# A nanobody against SufE, edit by edit

The surface this binder covers is largely helical, with acidic side chains set among aromatic and aliphatic ones. It belongs to SufE, an Fe-S metabolism protein from Eggerthellaceae.

Target sequence: MGNVQKSIAELQDKIVDDFLAIGDPLSQYEYLLEFAASLPKLDAQNKIDENLVEGCQSRVWLILECKNDRLSLTADSDTLIVRGILNLLIEILDGQSCSEVAAADLYFLREANLMMTFNEARRKGIGSAIASIKAYAASQTNLG

Starting nanobody: EVQLVESGGGLVQAGGSLRLSCVASGIDIRRSAYAWYRQPPGNERDWVATIIFKHTKYADSVKGRFTVSRDNAKNTLYLQMNSLEPEDTATYYCWDRRNDIWGQGTLVTVSS

Co-folded model of the target and the binder:
């Protein structure tokens, strides 16, 4: 098998190593903004309340699909730095097994110190987005 | 598809300079970490330099002589090699650490 999907853990470790190699918090924040800038904008027709994550101070839209046990994750936000986090989540989770997403611990947020720059409300909102992704993925793994 | 293509290798006399290029396609170089490695004839691949965002690091053997940089508009990484020594003779590879993709390599030969 020449086409090996990197695991959720491996992808997180690479992100953590990159952010830790940068070192200083200001440069880490600026690097996160590169991810924010490169996140494709969601089409206006998909920026609807049905796609909004509940409990977020920022508006966060998620579009989730699970086909053949593979997660498709698309996201957007009206908040620049949240877009950065969403893009990292996509890099880690898009195309992964839905059962593995449901079980995943997303420790990269802690280990790369990404949450240190956010206030309490923004931390809670990001947590809600992650919980929504994992709950969706879990709902797809037991359909029989 | 992500691809990396190195170029700029060749024969150079000791004390000379070369600039290697690594052109990336299928990925935005701004969002990944890149490294240059070299493989001297008959030896293992050795780390030379790393660039991630604004941060660069160098192996002690090349520090002060080699500079890694990038041109985001051309999606290209560079390795500027100055004050070359015969011990710098190797095939030079660029590596995208995030995607685990290697280029094909470019040969640098430094003659006495």
């Amino acid at each position: 098998m020449g086409n090996v999907q990197k695991s959720i853990a491996e992808l997180q470790d690479k992100i953590v190593d990159d952010f830790l190699a940068i070192g200083d918090p200001l440069s880490q924040y600026e690097y996160l903004l590169e991810f924010a800038a490169s996140l494709p904008k969601l089409d206006a027709q998909n920026k609807i309340d049905e796609n909004l994550v509940e409990g977020c101070q920022s508006r966060v839209w998620l579009i989730l699909e699970c086909k053949n046990d593979r997660l498709s994750l698309t996201a957007d936000s009206d908040t620049l730095i949240v877009r950065g986090i969403l893009n990292l989540l996509i890099e880690i989770l898009d195309g992964q097994s839905c059962s593995e997403v449901a079980a995943a611990d997303l420790y990269f947020l802690r280990e790369a110190n990404l949450m240190m720059t956010f206030n309490e409300a923004r931390r809670k909102g990001i947590g809600s987005a992650i919980a929504s992704i994992k709950a969706y993925a879990a709902s797809q793994t037991n359909l029989g | 598809e992500v691809q990396l293509v190195e170029s700029g290798g060749g024969l150079v006399q000791a004390g000379g300079s070369l600039r290697l290029s690594c052109v990336a396609s299928g990925i935005d170089i701004r969002r990944s970490a890149y490294a240059w490695y070299r493989q001297p004839p008959g030896n293992e691949r050795d780390w030379v330099a790393t660039i991630i965002f604004k941060h660069t690091k160098y192996a002690d053997s090349v520090k002060g002589r080699f500079t890694v940089s990038r041109d985001n508009a051309k999606n290209t990484l560079y390795l500027q090699m100055n004050s070359l020594e015969p011990e710098d003779t190797a095939t030079y590879y660029c590596w995208d650490r995030r995607n685990d993709i290697w280029g094909q390599g470019t040969l640098v030969t430094v003659s006495s």

All structures and binding effects here are computed, and none is measured. Residues are numbered sequentially along each chain, without an antibody numbering scheme. Edits are always in the binder, and each trial is compared with the parent, the best design so far.

## CDR2 and CDR3 on the helices

Trial 1 is I52K + R98K. The binder's Ile52 rests on target Asp18, Ile22 and Tyr31, while its Arg98 forms salt bridges to Asp18 and Glu91 and a hydrogen bond to Tyr31. Is predicted binding better, worse or the same?

Result: Far worse, with no reliable pose. Lysine may suit neither place, adding charge to a greasy contact at 52 and lacking arginine's broad hydrogen-bonding head at 98.

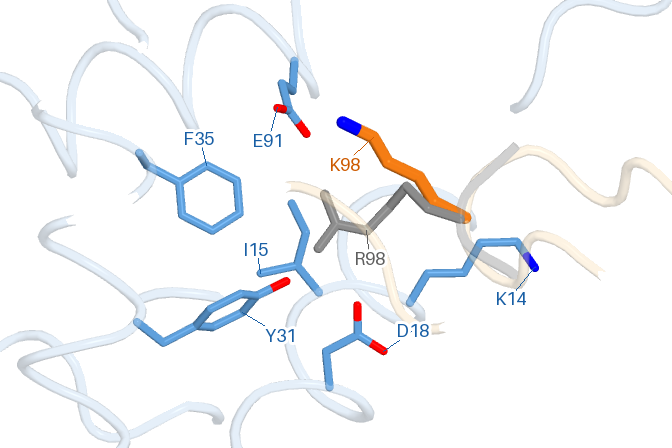
R98K (old side chain gray, new orange) is overlaid on the parent's pose near target Asp18, Tyr31 and Glu91 (blue). Here and below, any dashes link polar atoms that lie close in one sampled model; some don't hold up in repeat predictions, and the text doesn't count them.

Trial 2 is F53L + R98A. The binder's Phe53 lies against target Ser27, Glu30, Tyr31 and Glu34, and Arg98 links Asp18 and Glu91. Is the target predicted to be bound less tightly?

Result: Yes, much less, and the binder cannot be placed confidently. Losing either the ring or the salt bridges could be responsible.

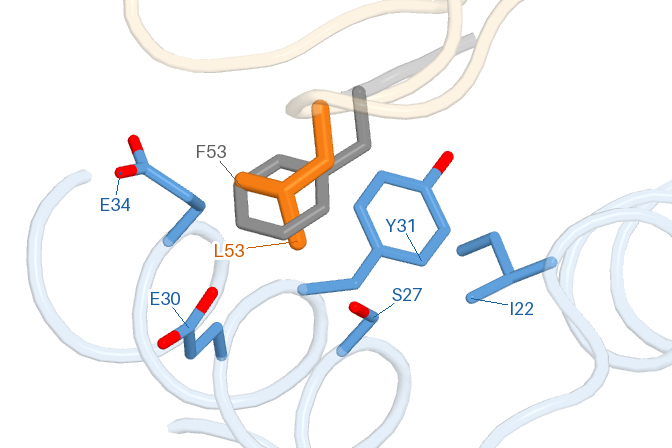
F53L is shown with target Ser27, Glu30, Tyr31 and Glu34.

## CDR1 and the neighboring loops

Trial 3 is R31H + I52L. The binder's Arg31 packs on target Glu34 and Phe35, hydrogen-bonds to Ser38, pairs with Glu91 and has a backbone hydrogen bond to Tyr31. Ile52 also touches Tyr31. Does this make a weaker binder in the model?

Result: No, it is about unchanged. His31 touches Phe35 and hydrogen-bonds to Ser38 and Glu91, and Leu52 keeps Asp18 and Ile22. Both positions lose their contact with Tyr31, as does Arg98, apparently at little net cost.

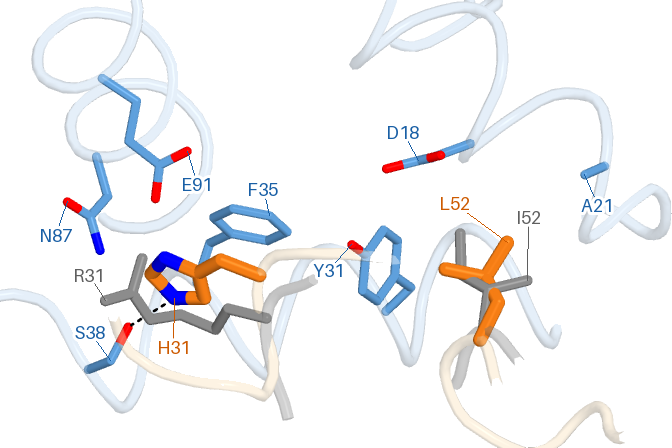
R31H + I52L is shown with target Asp18, Tyr31, Phe35, Ser38 and Glu91.

Trial 4 is R30K + R31M. The binder's Arg30 grazes target Tyr31 and Glu34, and Arg31 reaches Glu91. How does predicted binding compare?

Result: About the same. Lys30 pairs with Glu34, and Met31 packs on Glu34, Phe35 and Ser38. Position 31 may need packing more than charge.

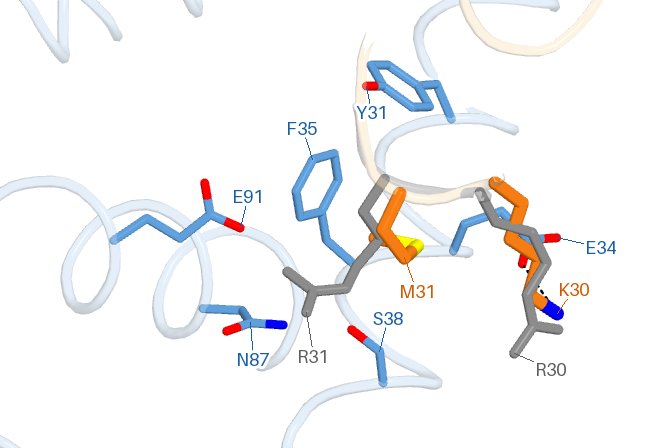
R30K + R31M is shown with target Glu34, Phe35 and Ser38.

Trial 5 is R30K + R98Y, changing the lightly engaged Arg30 and the arginine between target Asp18 and Glu91. Is a looser hold expected?

Result: Yes, far looser, with no dependable pose. Lys30 is tolerated in trial 4, so suspicion falls on Tyr98, which cannot form salt bridges.

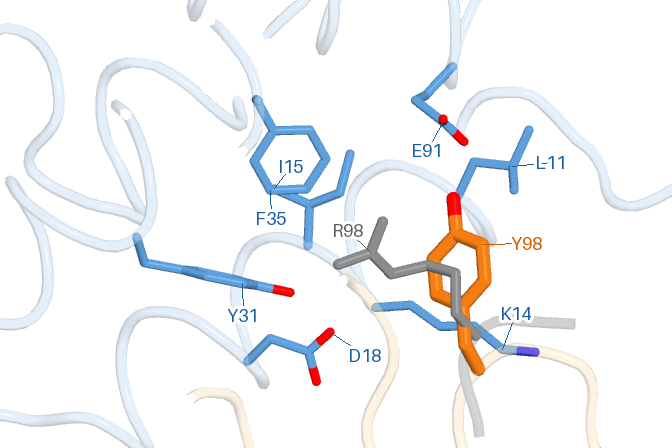
R98Y is shown with target Asp18, Tyr31 and Glu91.

Trial 6 is N99I + D100N. Both original CDR3 residues only brush target Lys6. Is the binder predicted to weaken?

Result: No, it stays roughly level. Ile99 finds no lasting contact and Asn100 still brushes Lys6, so there is probably little here to lose.

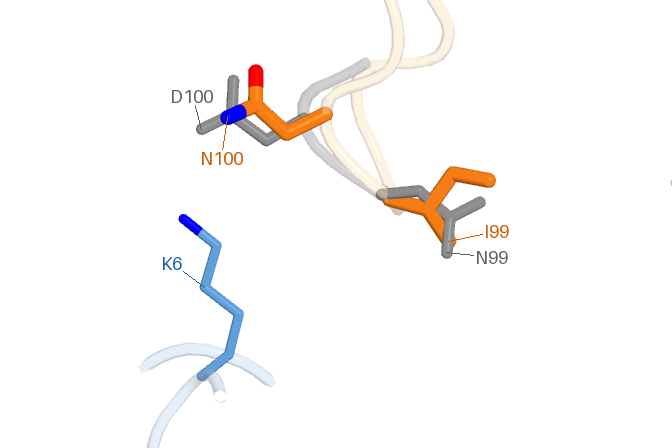
N99I + D100N is shown with target Lys6.

Trial 7 is R31I + H55V + R97Y. The binder's Arg31 pairs with target Glu91, His55 rests on Ile22, and Arg97 pairs with Asp17 and Asp18 while its backbone bonds to Lys14. Better, worse or the same in the prediction?

Result: Better, and this becomes the parent. Ile31 keeps the packing and backbone bond, and Val55 stays on Ile22. Tyr97 keeps its backbone bond, packs on Lys14 and Asp17, and hydrogen-bonds to Asp17. The binder's Asp28 gains a hydrogen bond to Ser38. Close fit may outweigh the lost salt bridges, though no single edit can be credited.

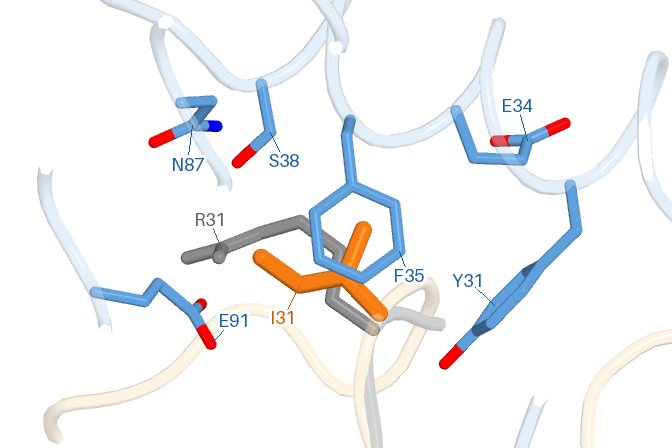
R31I is shown with target Tyr31, Glu34, Phe35 and Ser38.

## The central contacts

Trial 8 is R30F + R98L + I101F. In this parent, Arg30 pairs with target Glu34, Arg98 pairs with Asp18 and Glu91 and touches Phe35, and Ile101 has no lasting contact. Does the modelled grip loosen?

Result: Yes, greatly, and the pose becomes uncertain. Leaving those acids without partners is a plausible cause, and every variant lacking Arg98 fares this way.

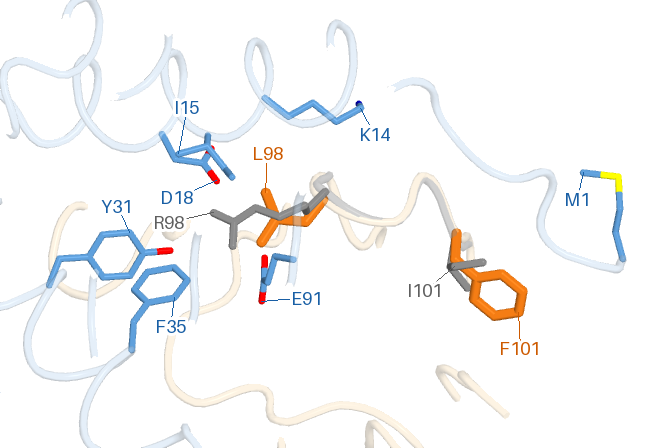
R98L + I101F is overlaid on the parent's pose near target Asp18, Phe35 and Glu91.

Trial 9 is I31R + Y97L. The binder's Ile31 packs on target Glu34, Phe35 and Ser38, and Tyr97 engages Lys14 and Asp17. Is a weaker binder predicted?

Result: Yes, far weaker, without a trustworthy pose. The starting design accommodates Arg31, which points toward Leu97: unlike arginine or tyrosine, it offers Asp17 no polar group.

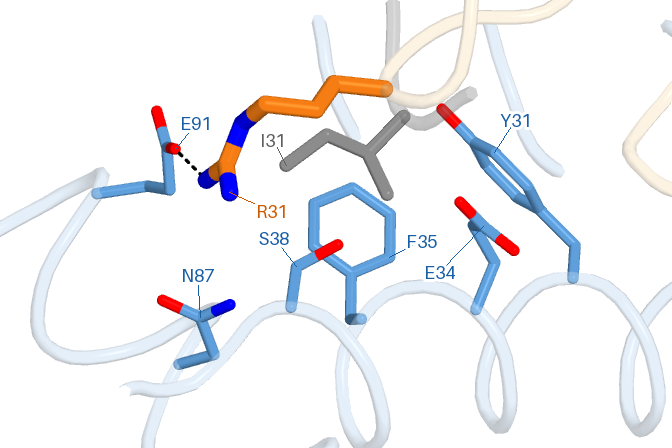
I31R is shown with target Glu34, Phe35, Ser38 and Glu91.

Trial 10 is I52L + V55F. Both original residues touch target Ile22, and Ile52 also meets Asp18 and Tyr31. Where does predicted binding stand?

Result: Far worse, with no convincing placement. Leu52 is tolerated in trial 3, so Phe55 may crowd this patch, alone or together with the leucine.

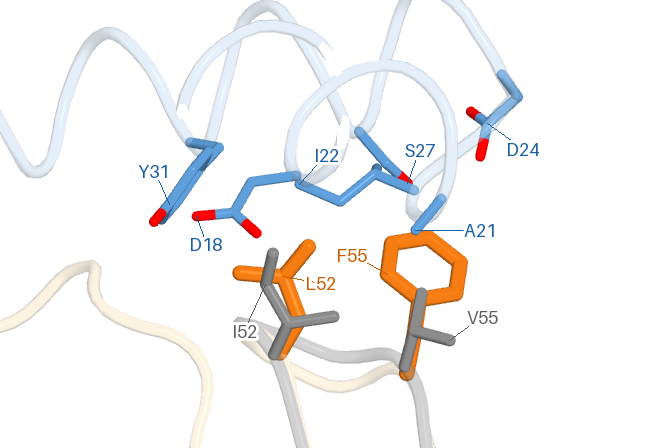
I52L + V55F is overlaid on the parent's pose near target Asp18, Ile22 and Tyr31.

## The ends of CDR1 and CDR2, and the CDR3 tip

Trial 11 is Y34L + N99R. The binder's Tyr34 makes no steady contact, and Asn99 has a backbone hydrogen bond to target Lys6. Is the target expected to be held less tightly?

Result: No, far more tightly, and both edits carry forward. Arg99 forms a salt bridge with Glu91, although Arg30 loses its own with Glu34. The new bridge is a likely contributor, but Leu34, still out of contact, could help indirectly.

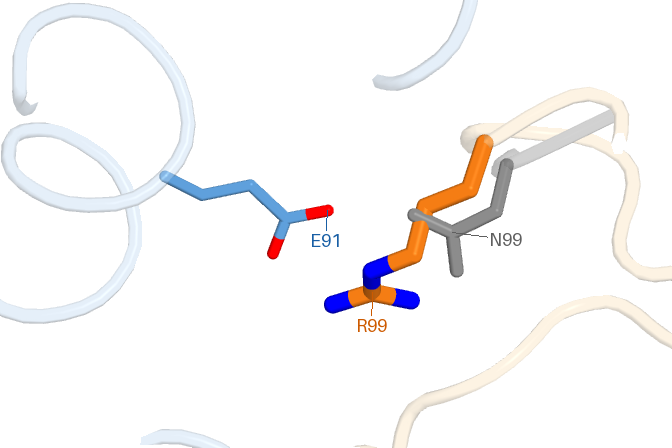
N99R is shown with target Glu91.

Trial 12 is A33N + T56I. The binder's Ala33 just reaches target Asp18, and Thr56 has no steady partner. Does computed binding weaken?

Result: No, it strengthens, making this the parent. Asn33 packs on Asp18 and hydrogen-bonds to it, as suits an amide beside a carboxylate. Ile56 stays out of contact, so its share is unclear.

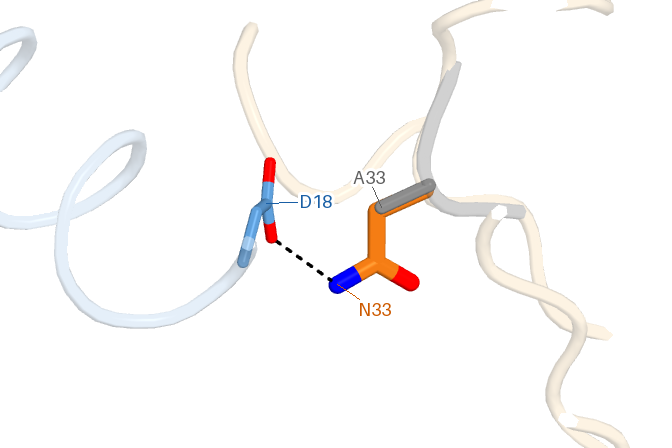
A33N is shown with target Asp18.

## Around the target's Tyr31

Trial 13 is I31E + I52V + R99K. Both isoleucines pack on target Tyr31, and Arg99 pairs with Glu91. Is the prediction better, worse or the same?

Result: Far worse, and no pose is reliable. Glu31 would bring negative charge near target Glu34 and Glu91, though the shorter side chains at 52 and 99 may also cost.

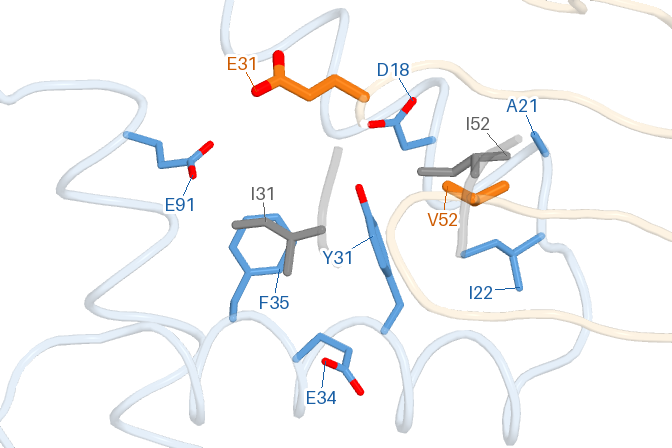
I31E + I52V is shown with target Ile22, Tyr31, Glu34 and Glu91.

Trial 14 is R30Y + F53N. The binder's Arg30 now only skims the helix bearing target Tyr31, while Phe53 covers Ile22, Glu30, Tyr31 and Glu34. Is looser binding predicted?

Result: Yes, much looser, with the placement in doubt. A small polar asparagine probably cannot replace the ring's broad contact, though Tyr30 may contribute.

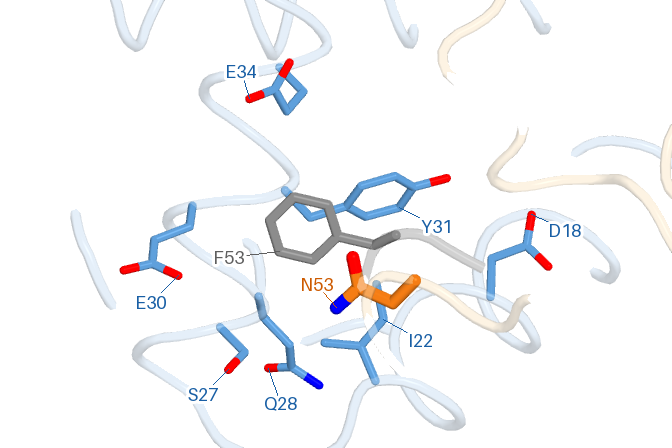
F53N is overlaid on the parent's pose near target Ile22, Glu30, Tyr31 and Glu34.

Trial 15 is I52Y + F53Y. Both original residues sit against target Ile22 and Tyr31. Does the model give a weaker binder?

Result: Yes, far weaker, with no settled pose. There may be no room for a ring at 52 or a hydroxyl at 53.

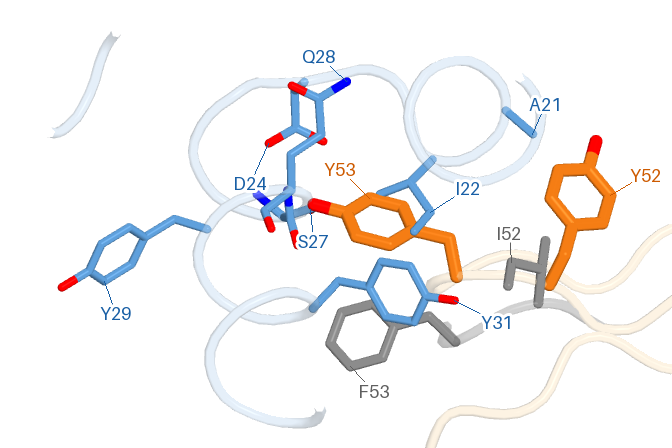
I52Y + F53Y is overlaid on the parent's pose near target Ile22, Ser27 and Tyr31.

Trial 16 is I31V + I101H. The binder's Ile31 packs on target Tyr31, Glu34, Phe35 and Ser38, and Ile101 now touches Asn3. How does the variant compare in the prediction?

Result: About the same. Val31, also branched and nonpolar, keeps the same contacts. His101 lets go of Asn3, suggesting that this contact matters little.

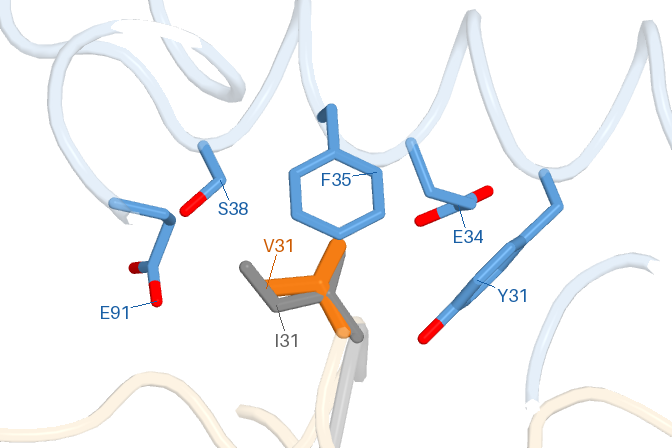
I31V is shown with target Tyr31, Glu34, Phe35 and Ser38.

Trial 17 is I31F + K54S. The binder's Ile31 sits against target Tyr31 and Phe35, and Lys54 pairs with Glu30. Is the hold predicted to slacken?

Result: Yes, sharply, and no pose emerges with confidence. A rigid six-membered ring may fit poorly at 31, or the lost salt bridge may matter.

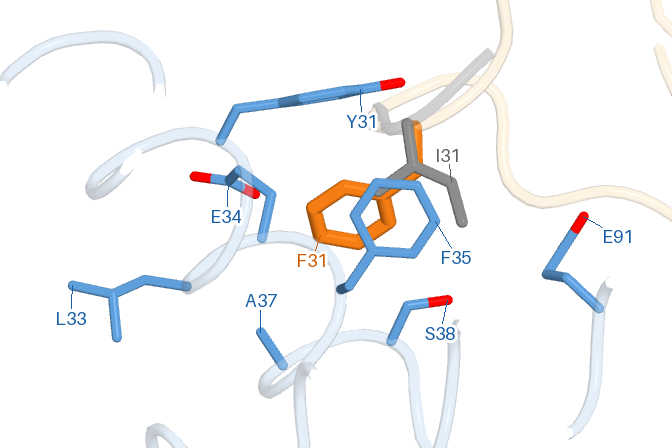
I31F is overlaid on the parent's pose near target Tyr31, Glu34, Phe35 and Ser38.

## What this target wants

The best design comes from trial 12 and carries R31I + A33N + Y34L + H55V + T56I + R97Y + N99R. It is predicted to bind far better than the start, with a confidently modelled interface.

Final nanobody: EVQLVESGGGLVQAGGSLRLSCVASGIDIRISNLAWYRQPPGNERDWVATIIFKVIKYADSVKGRFTVSRDNAKNTLYLQMNSLEPEDTATYYCWDYRRDIWGQGTLVTVSS

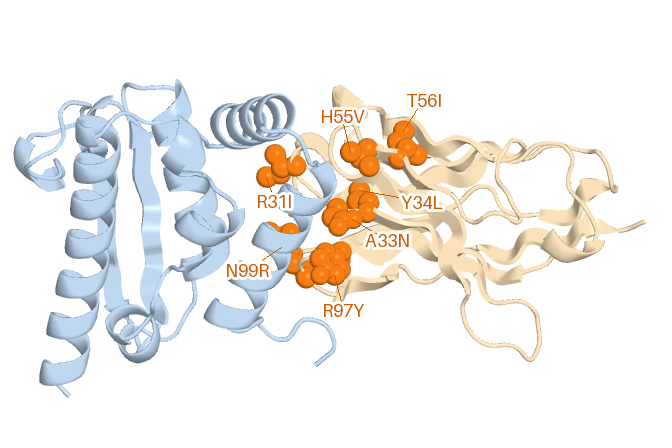
The final complex shows the target in pale blue, the binder in pale orange and the changed side chains as orange spheres.

The predictions favor a binder that combines snug packing with partners for the target's acids. Arg98 spans target Asp18 and Glu91, supported by Asn33 at Asp18 and Arg99 at Glu91. Lys54 meets target Glu30, and Tyr97 offers packing and a hydrogen bond at Asp17. The binder's Ile52 and Phe53 cover target Ile22 and Tyr31, while isoleucine or valine at 31 fits against Tyr31, Glu34, Phe35 and Ser38.

The predictions argue against replacing Arg98 or Phe53, against glutamate or phenylalanine at 31, against charge or a ring at 52, and against phenylalanine at 55 or leucine at 97. Each of these is tested only alongside other edits, so the individual warnings remain inferences.